Student: What is the target?

Tutor: It is ribosome maturation factor RimM from Bacteroidota, or possibly one domain of it. The site is largely a surface of strands rich in aromatic and other nonpolar side chains, bordered by a helix and by loops carrying acidic residues.

Student: Here is the target sequence: MDHKDYFYTGKILKPHGIHGALVIKIEVDFFDMLFDTVEYFFLEIDGYLVPFFISELTYNNQDTATAIFELIPDETEGKKFINTNLFLPNNMRPDNLVALSKYDHLQGYRIIDKNYGSLGTISAILHYSLNTVFQIYKDDCEVLIPATDAIVTDICDVSKEITINAPDGLIEIYLGEKNAEEE

And this is the starting design, a 93-residue minibinder: QEFDYVTIAEFFIKQLIKLARKAPKDGPDLLAVIDAILEFLIDHDDYDDDNDEIIDELEEFREFLEDDDDDDEKPGEFLIEFLKEILEEFEEQ

The predicted pose of the binder on its target:
Amino acid sequence: MDHKDYFYTGKILKPHGIHGALVIKIEVDFFDMLFDTVEYFFLEIDGYLVPFFISELTYNNQDTATAIFELIPDETEGKKFINTNLFLPNNMRPDNLVALSKYDHLQGYRIIDKNYGSLGTISAILHYSLNTVFQIYKDDCEVLIPATDAIVTDICDVSKEITINAPDGLIEIYLGEKNAEEE
Amino acid sequence: QEFDYVTIAEFFIKQLIKLARKAPKDGPDLLAVIDAILEFLIDHDDYDDDNDEIIDELEEFREFLEDDDDDDEKPGEFLIEFLKEILEEFEEQ
């Protein structure tokens, strides 16, 4: 399922107590900037993002928080959500991350590697807590390219294309991997 | 745990009612939730013939919320009553 207007925030790990509180794993580095303003998470249920309001959010450490969701009243119901992925809308990204990330607008741009050539168009910008990557589908193969200053050498917003210099072998791993996985 | 279609629809509608009560005007959060339930209902249109009417009504409300021609009144109570009717239809299934 394509979640293009949302970013992955973390996932539900386990119940905490008997009243439906849930421990969540926080997987974005900037969550401290959001903590006081987050009033809900979108839970991924069967591939759909369903909003769930929180009444309480307690930061346990940099990696975990405990949340009380208004529609999850006890431990029995809370157990149904273990391993559920959590998302937030892209418009909730901190302004300084948007200002620092020059790659977030590149969905739909053509992407050209200096050595390999054209990889097609960027299907999505995937955000993980430590990494941002370009998702491309080349010949029905998924290719994931790190969105870093070391790899991206040029961005042309007028022509909507970028030039990259991927490490030797990186692209071939994804394109050759499809043949190897069929074994 | 898997959830059936009716349960997921109920989750969506209950949360949208909550959001409508908290948001006096169109906000990114309210539109984001409406877009999410529209995506869900469109993907499940083959399972329930009533979805077509609900999709049309939600699309109309979405356009209303985006249109800055609205007066200064909150759309929340009207939207809440509409959403409660939809919730009752799903609960009857």
């Amino acid at each position: 399922m394509d979640h293009k207007d949302y970013f992955y925030t973390g996932k539900i790990l386990k119940p905490h107590g008997i009243h439906g509180a849930l421990v969540i794993k926080i997987e974005v580095d900037f969550f401290d900037m959001l903590f006081d303003t987050v009033e809900y998470f979108f839970l991924e249920i069967d591939g759909y993002l369903v909003p769930f309001f929180i009444s309480e959010l307690t930061y346990n450490n940099q990696d975990t928080a405990t949340a009380i969701f208004e529609l999850i009243p006890d431990e029995t119901e809370g157990k149904k959500f273990i391993n559920t992925n959590l998302f937030l809308p892209n418009n909730m990204r901190p302004d300084n991350l948007v200002a620092l990330s020059k790659y977030d607008h590149l969905q739909g741009y053509r992407i050209i590697d200096k050595n390999y050539g054209s990889l097609g168009t960027i299907s999505a910008i995937l955000h993980y807590s430590l990494n941002t990557v370009f998702q491309i589908y080349k010949d029905d193969c998924e290719v994931l390219i790190p969105a870093t200053d070391a790899i991206v050498t040029d961005i042309c917003d007028v022509s909507k294309e970028i030039t990259i210099n991927a490490p030797d072998g990186l692209i071939e791993i994804y394109l050759g991997e499809k043949n190897a996985e069929e074994e | 745990q898997e959830f059936d279609y009716v349960t997921i629809a109920e989750f969506f509608i209950k949360q949208l009612i909550k959001l409508a009560r908290k948001a006096p005007k169109d906000g990114p959060d309210l539109l984001a939730v409406i877009d999410a339930i529209l995506e869900f209902l469109i993907d499940h249109d083959d399972y329930d013939d009533d979805n077509d009417e609900i999709i049309d009504e939600l699309e109309e409300f979405r356009e209303f919320l985006e249109d800055d021609d609205d007066d200064d009144e909150k759309p929340g109570e009207f939207l809440i009553e509409f959403l409660k009717e939809i919730l009752e239809e799903f609960e009857e299934q």

How do they fit together?

Tutor: The binder's first helix lies along the target's stretch from Ile45 to Phe53, and its second helix reaches the target's Phe42, Tyr48 and Pro51. Every structure and binding effect here is computed, not measured. Each candidate is compared with the parent, meaning the best design so far.

Student: What happens with Q1W and D56V?

Tutor: The modelled interaction gets stronger, and this becomes the parent. The binder's Gln1 only grazes the target's Lys80, whereas Trp1 rests against it, plausibly laying its ring along the lysine's carbon chain. Position 56, in the third helix, has no steady target contact as Asp or Val, and the binder's Lys22 loses its packing on the target's Phe53. Neither mutation can be credited alone.

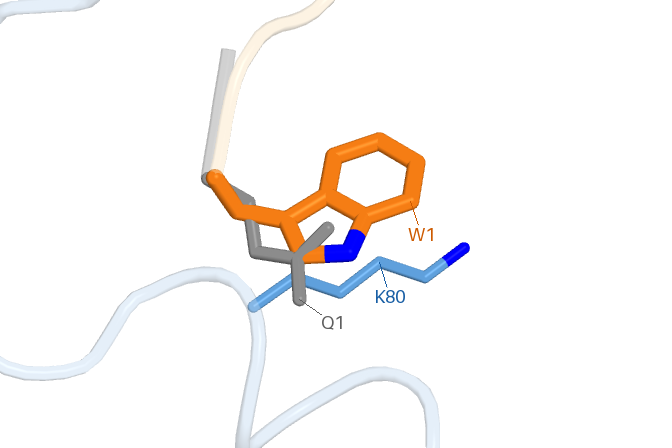
Q1W beside the target's Lys80, with the old side chain gray, the new one orange and target residues blue. These views use one predicted model apiece and draw its polar contacts as dashes; only those that persist from model to model count as bonds in the text.

Student: What about F11Y?

Tutor: The prediction is essentially level, so the parent stays. Phe11, in the first helix, sits against the target's Ile45, Phe52 and Phe81. Tyrosine keeps the aromatic neighbours but loses Ile45, and its hydroxyl brings no apparent benefit to this nonpolar patch.

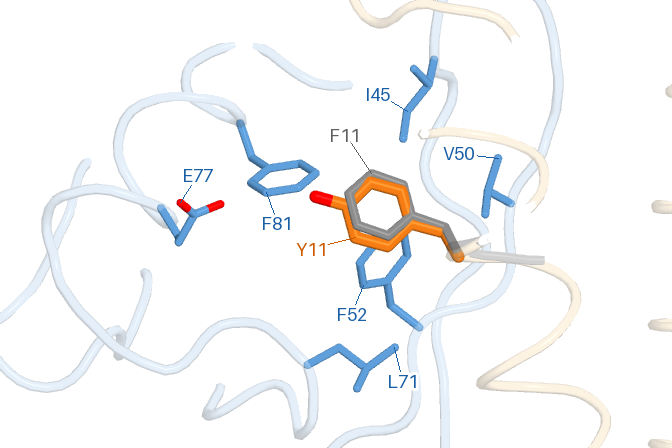
F11Y among the target's Ile45, Phe52, Leu71 and Phe81.

Student: And I8L, P28K and D29Y together?

Tutor: That candidate comes out far behind in the prediction, with no dependable placement on the target. In the parent, Ile8 touches the target's Ile45. In the second helix, Pro28 brushes the target's Asn91, and Asp29 packs against and hydrogen-bonds to its Tyr40. Shape and charge change at once, so the cause stays open.

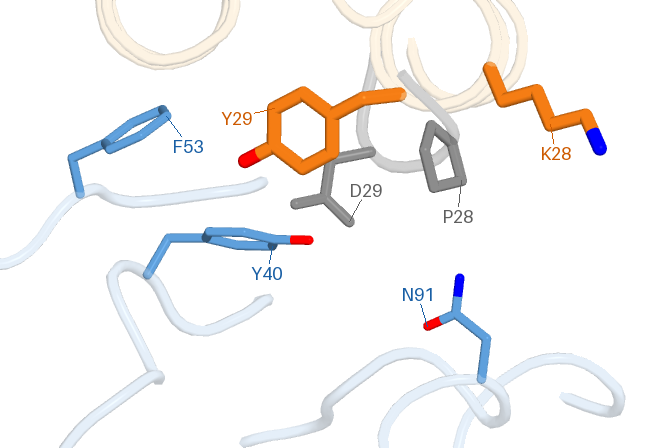
D29Y and P28K laid onto the parent's pose, near the target's Tyr40, Phe53 and Asn91.

Student: How do E39F and H44Y fare?

Tutor: The modelled interface deteriorates sharply, and the binding arrangement becomes uncertain. Both positions are in the second helix, where the parent's His44 leans on the target's Tyr48 and its Glu39 lightly touches the target's Met1 and Tyr48. Two bigger aromatic side chains may crowd that tyrosine, though either could be responsible.

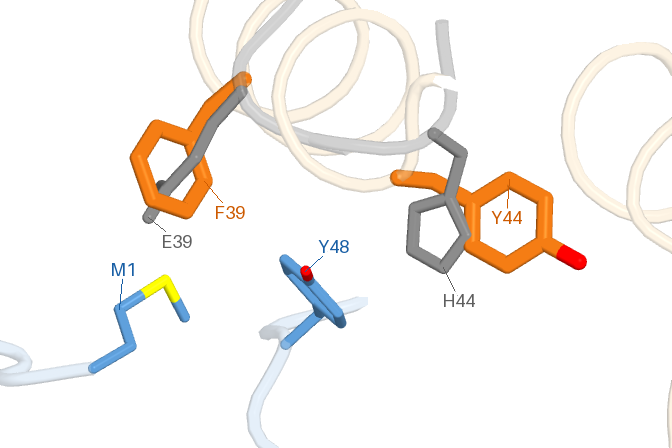
E39F and H44Y with the target's Met1 and Tyr48.

Student: What does D43Y do?

Tutor: It makes the modelled interaction weaker and leaves the pose in doubt. The binder's Asp43 lies against the target's Tyr48 and hydrogen-bonds to it. A short carboxylate is a good acceptor for a tyrosine hydroxyl, and a long aromatic replacement probably cannot reproduce that geometry.

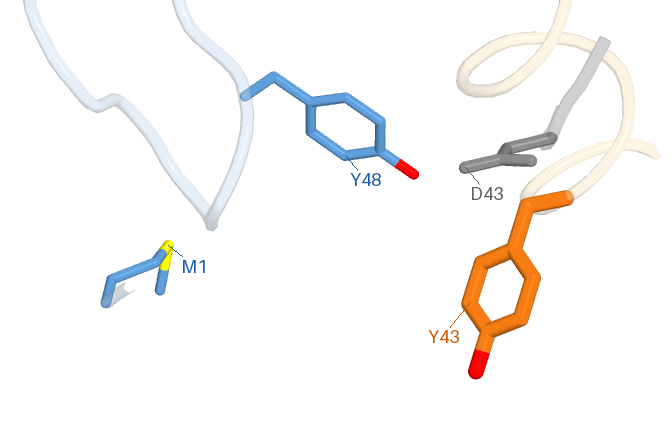
D43Y near the target's Tyr48 and Met1.

Student: Suppose we take F3Y with Q15Y.

Tutor: The pair falls well behind in the prediction, without a reliable pose. The parent's Phe3, in the opening loop, nestles against the target's Ile45, Lys80 and Phe81. Its Gln15, in the first helix, contacts the target's Pro51, Phe52, Phe53 and Leu71 and hydrogen-bonds to the Phe53 backbone. A ring may be too bulky there, but the added hydroxyl at position 3 could also matter.

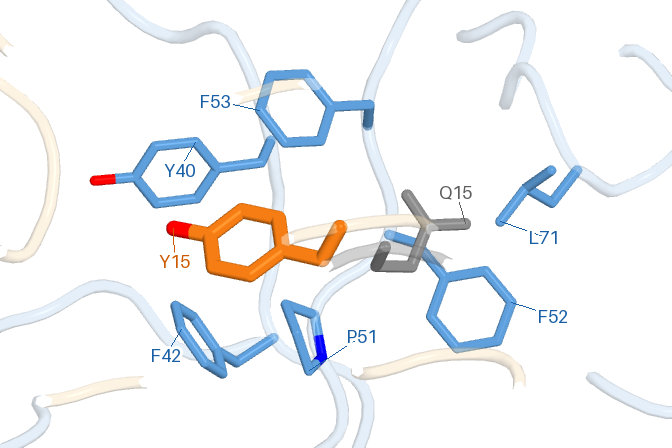
Q15Y facing the target's Pro51, Phe52, Phe53 and Leu71.

Student: What comes of W1S, E2P and D29L?

Tutor: The modelled interface improves, and all three are carried into the new parent. Ser1 gives up tryptophan's contact with the target's Lys80 and hydrogen-bonds to its Asp46. Pro2 takes over at Lys80, where Glu2 had no lasting target contact. Leu29 loses aspartate's hydrogen bond but packs against the target's Tyr40 and Phe42, aromatic neighbours that should suit it.

Elsewhere, the binder's Ile8, Phe12 and Lys22 gain contact with the target's Asp46, Tyr48 and Phe53 respectively, while Gln15 stops packing against Phe53. The gain belongs to the set as a whole.

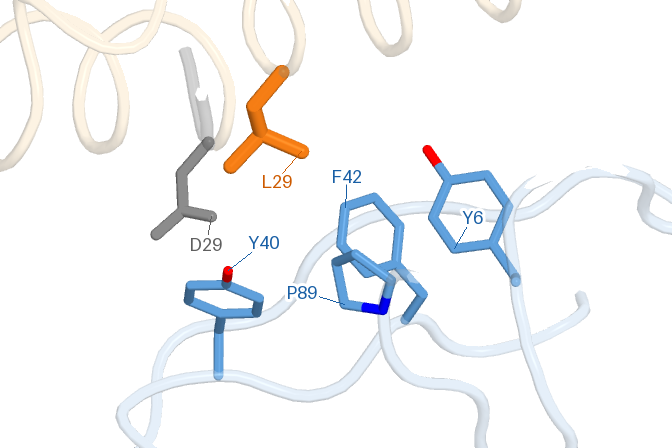
D29L with the target's Tyr6, Tyr40, Phe42 and Pro89.

Student: How about I8G and D43N?

Tutor: The modelled interaction gets much weaker, and no trustworthy pose emerges. Glycine removes the side chain with which Ile8 meets the target's Ile45 and Asp46, and may loosen the first helix. Asparagine removes the charge from Asp43, the partner of the target's Tyr48. Either loss could contribute.

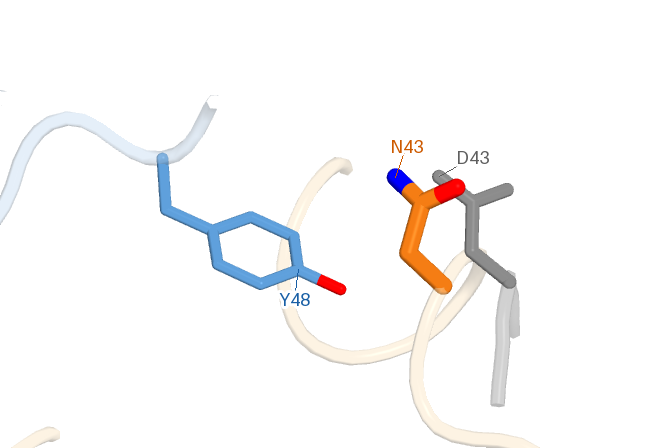
D43N next to the target's Tyr48.

Student: And F12V, K22I and L29I?

Tutor: They come out a long way behind in the prediction, with the binder's position unresolved. The parent's Phe12 covers the target's Tyr48, Leu49 and Val50, while Lys22 forms a salt bridge with the target's Glu39 and rests on its Phe53. Isoleucine cannot make that bridge. All three replacements, including the one at Leu29, also branch close to the backbone, which tends to suit helices less well.

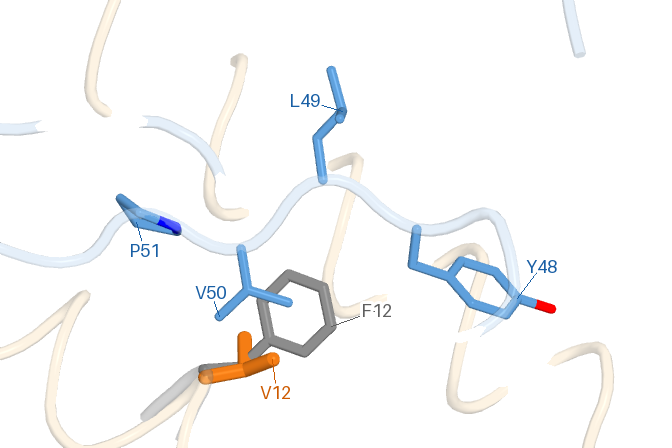
F12V laid onto the parent's pose, by the target's Tyr48, Leu49, Val50 and Pro51.

Student: What is the result of K14W, Q15F and L29W?

Tutor: A large deterioration of the modelled interface, with no convincing docking. The parent's Lys14 touches the target's Leu71, its Gln15 lies near the target's strand backbone, and its Leu29 meets the target's Tyr40 and Phe42. Large rings at all three may overfill the interface, though their effects cannot be separated.

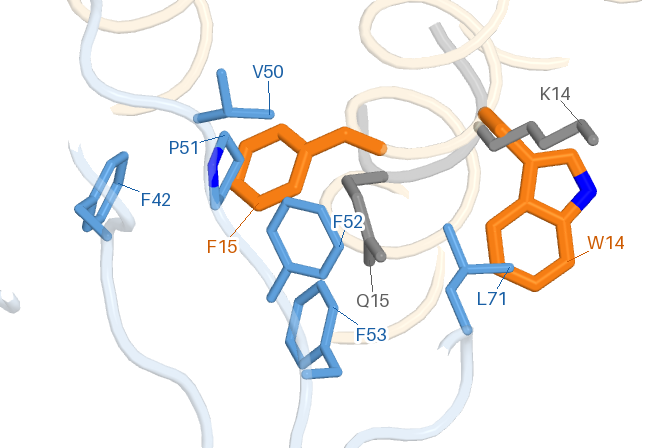
Q15F and K14W laid onto the parent's pose, near the target's Pro51, Phe52, Phe53 and Leu71.

Student: What about L19H?

Tutor: The modelled interaction becomes far weaker, and the pose is no longer credible. Leu19, in the first helix, presses against the target's Phe53. This mutation comes alone, so the position itself matters. Histidine's flat, polar ring presumably fits that hydrophobic contact poorly.

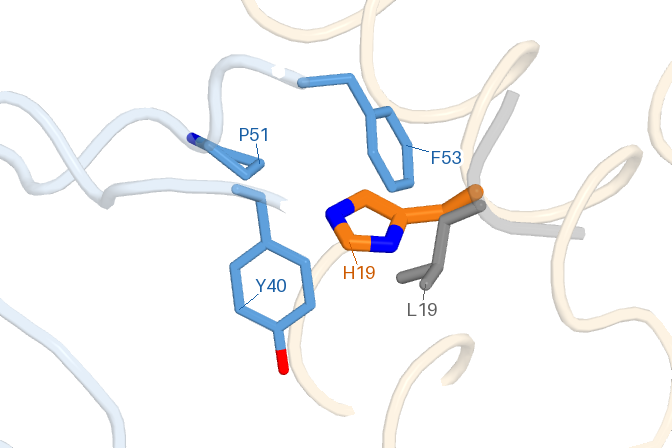
L19H beside the target's Tyr40, Pro51 and Phe53.

Student: Then F11P, F12L and L29I?

Tutor: In the prediction this candidate trails by a wide margin and has no well-defined pose. It removes the binder's rings that cover the target's Ile45, Phe52 and Phe81 and its Tyr48 to Val50, and reshapes the side chain facing its Tyr40 and Phe42. Proline inside the first helix is a natural suspect, since it interrupts backbone hydrogen bonding, but it is not isolated here.

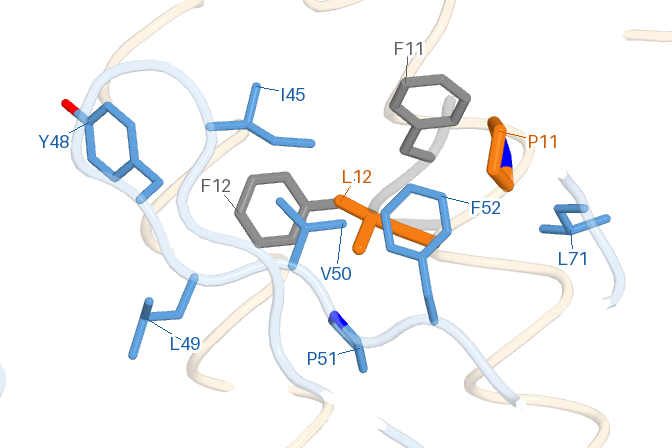
F12L and F11P facing the target's Ile45, Tyr48, Val50 and Phe52.

Student: What happens with Q15G?

Tutor: The modelled interaction gets much stronger, making this the new parent. Gln15 packs against the target's Pro51, Phe52 and Leu71 and hydrogen-bonds to the Phe53 backbone, whereas Gly15 only skims Pro51 and Phe53. The contacts alone do not explain the gain. Perhaps removing the side chain lets the helix settle more comfortably against the strand, which would fit the poor predictions for candidates containing Tyr15 or Phe15.

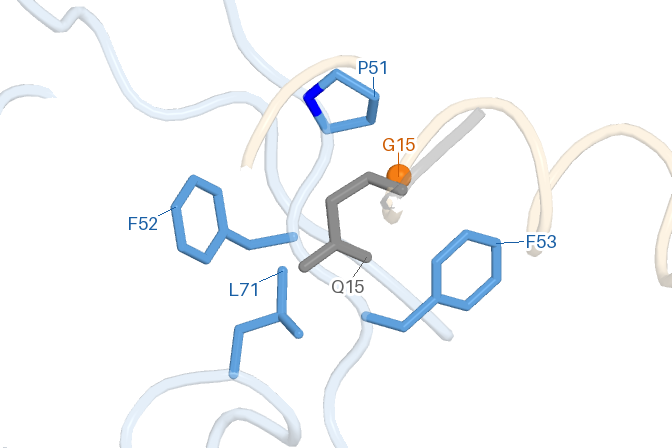
Q15G opposite the target's Pro51, Phe52, Phe53 and Leu71.

Student: And E39Q on the binder?

Tutor: The modelled interface is about as good as before, so the parent is kept. The binder's Glu39 rests on the target's Met1 and Tyr48, which glutamine touches only faintly. The binder's Leu29 gains the target's Pro89, while Phe11 loses the target's Ile45. The charge here seems dispensable.

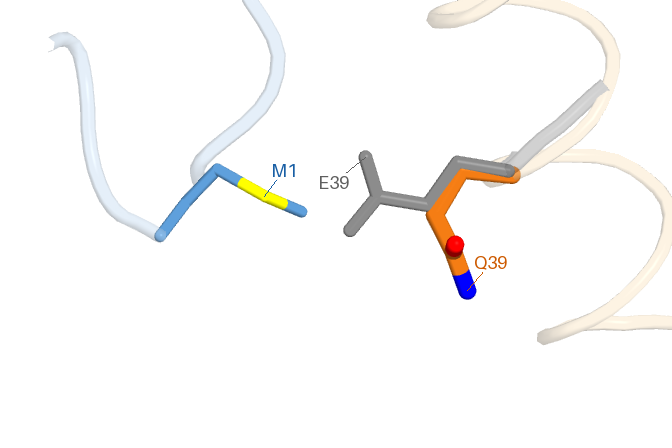
E39Q near the target's Met1, with the old binder laid onto the new pose.

Student: How does K22R compare?

Tutor: It comes out neither ahead nor behind in the prediction and is not adopted. Like lysine, arginine forms a salt bridge with the target's Glu39 and lies against its Phe53, and the binder's Leu29 picks up the target's Pro89. Either long, positive side chain appears to serve.

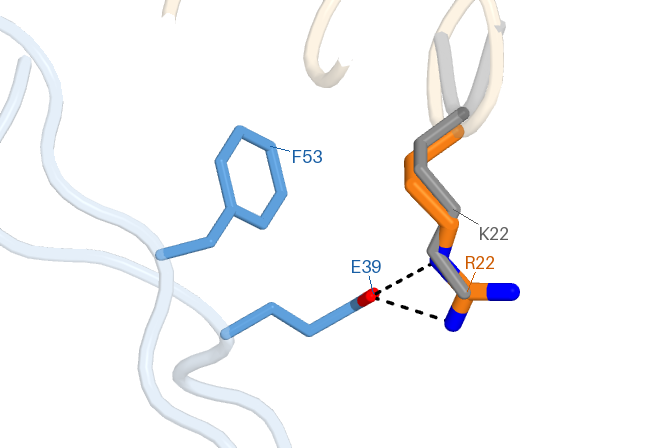
K22R with the target's Glu39 and Phe53.

Student: What does F12L do alone?

Tutor: The modelled interaction holds roughly steady, and the parent remains. Leu12 keeps the target's Val50 but no longer reaches Tyr48 or Leu49. The binder's Phe11, Leu16 and Leu19 gain the target's Leu71, Pro51 and Tyr40 respectively, while contacts with its Ile45 and Phe42 are lost. These shifts may offset one another. The ring is thus not essential, at least alongside Gly15.

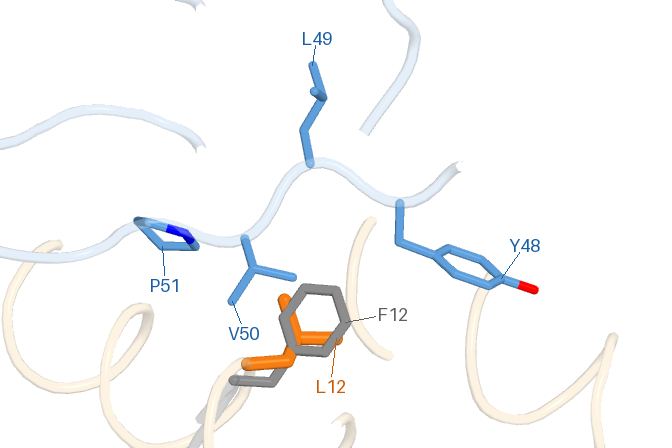
F12L by the target's Tyr48, Leu49, Val50 and Pro51.

Student: Which design is best overall?

Tutor: The one carrying Q1S, E2P, Q15G, D29L and D56V. It is far ahead of the start in the prediction, with a confidently modelled interface. Its sequence is: SPFDYVTIAEFFIKGLIKLARKAPKDGPLLLAVIDAILEFLIDHDDYDDDNDEIIVELEEFREFLEDDDDDDEKPGEFLIEFLKEILEEFEEQ

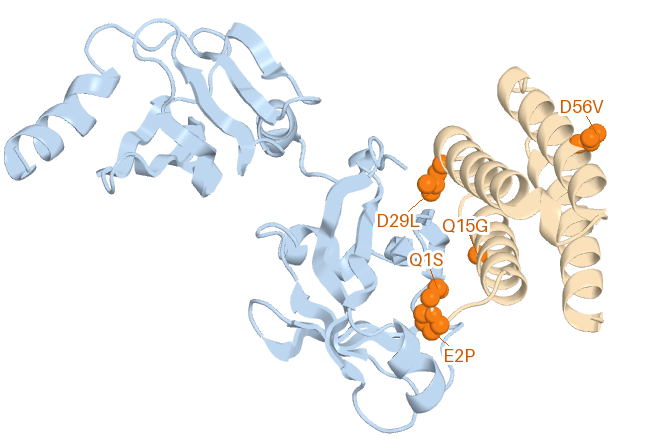
The final complex, with the target pale blue, the binder pale orange and side chains differing from the start as orange spheres.

Student: So what does this target want from a binder?

Tutor: The predictions favor a nonpolar face with room at position 15, where glycine gives the clearest single gain. Around it, the binder's Phe3, Ile8 and Phe or Tyr at 11 cover the target's Ile45 and Phe81 region, Phe or Leu at 12 meets Val50, Leu19 meets Phe53, and Leu29 and Val33 meet Phe42.

At the edges, the best model pairs the binder's Lys22, or equally arginine, with the target's Glu39, Lys18 with Glu70, and Ser1 with Asp46. The binder's Asp43 hydrogen-bonds to the target's Tyr48, with Phe40 and His44 alongside.

The predictions disfavor histidine at 19 and tyrosine at 43. On weaker evidence from combined mutations, they also argue against large rings at 15 or 29, extra aromatic bulk around the target's Tyr48, proline within the first helix, and losing Ile8 or the positive charge at 22.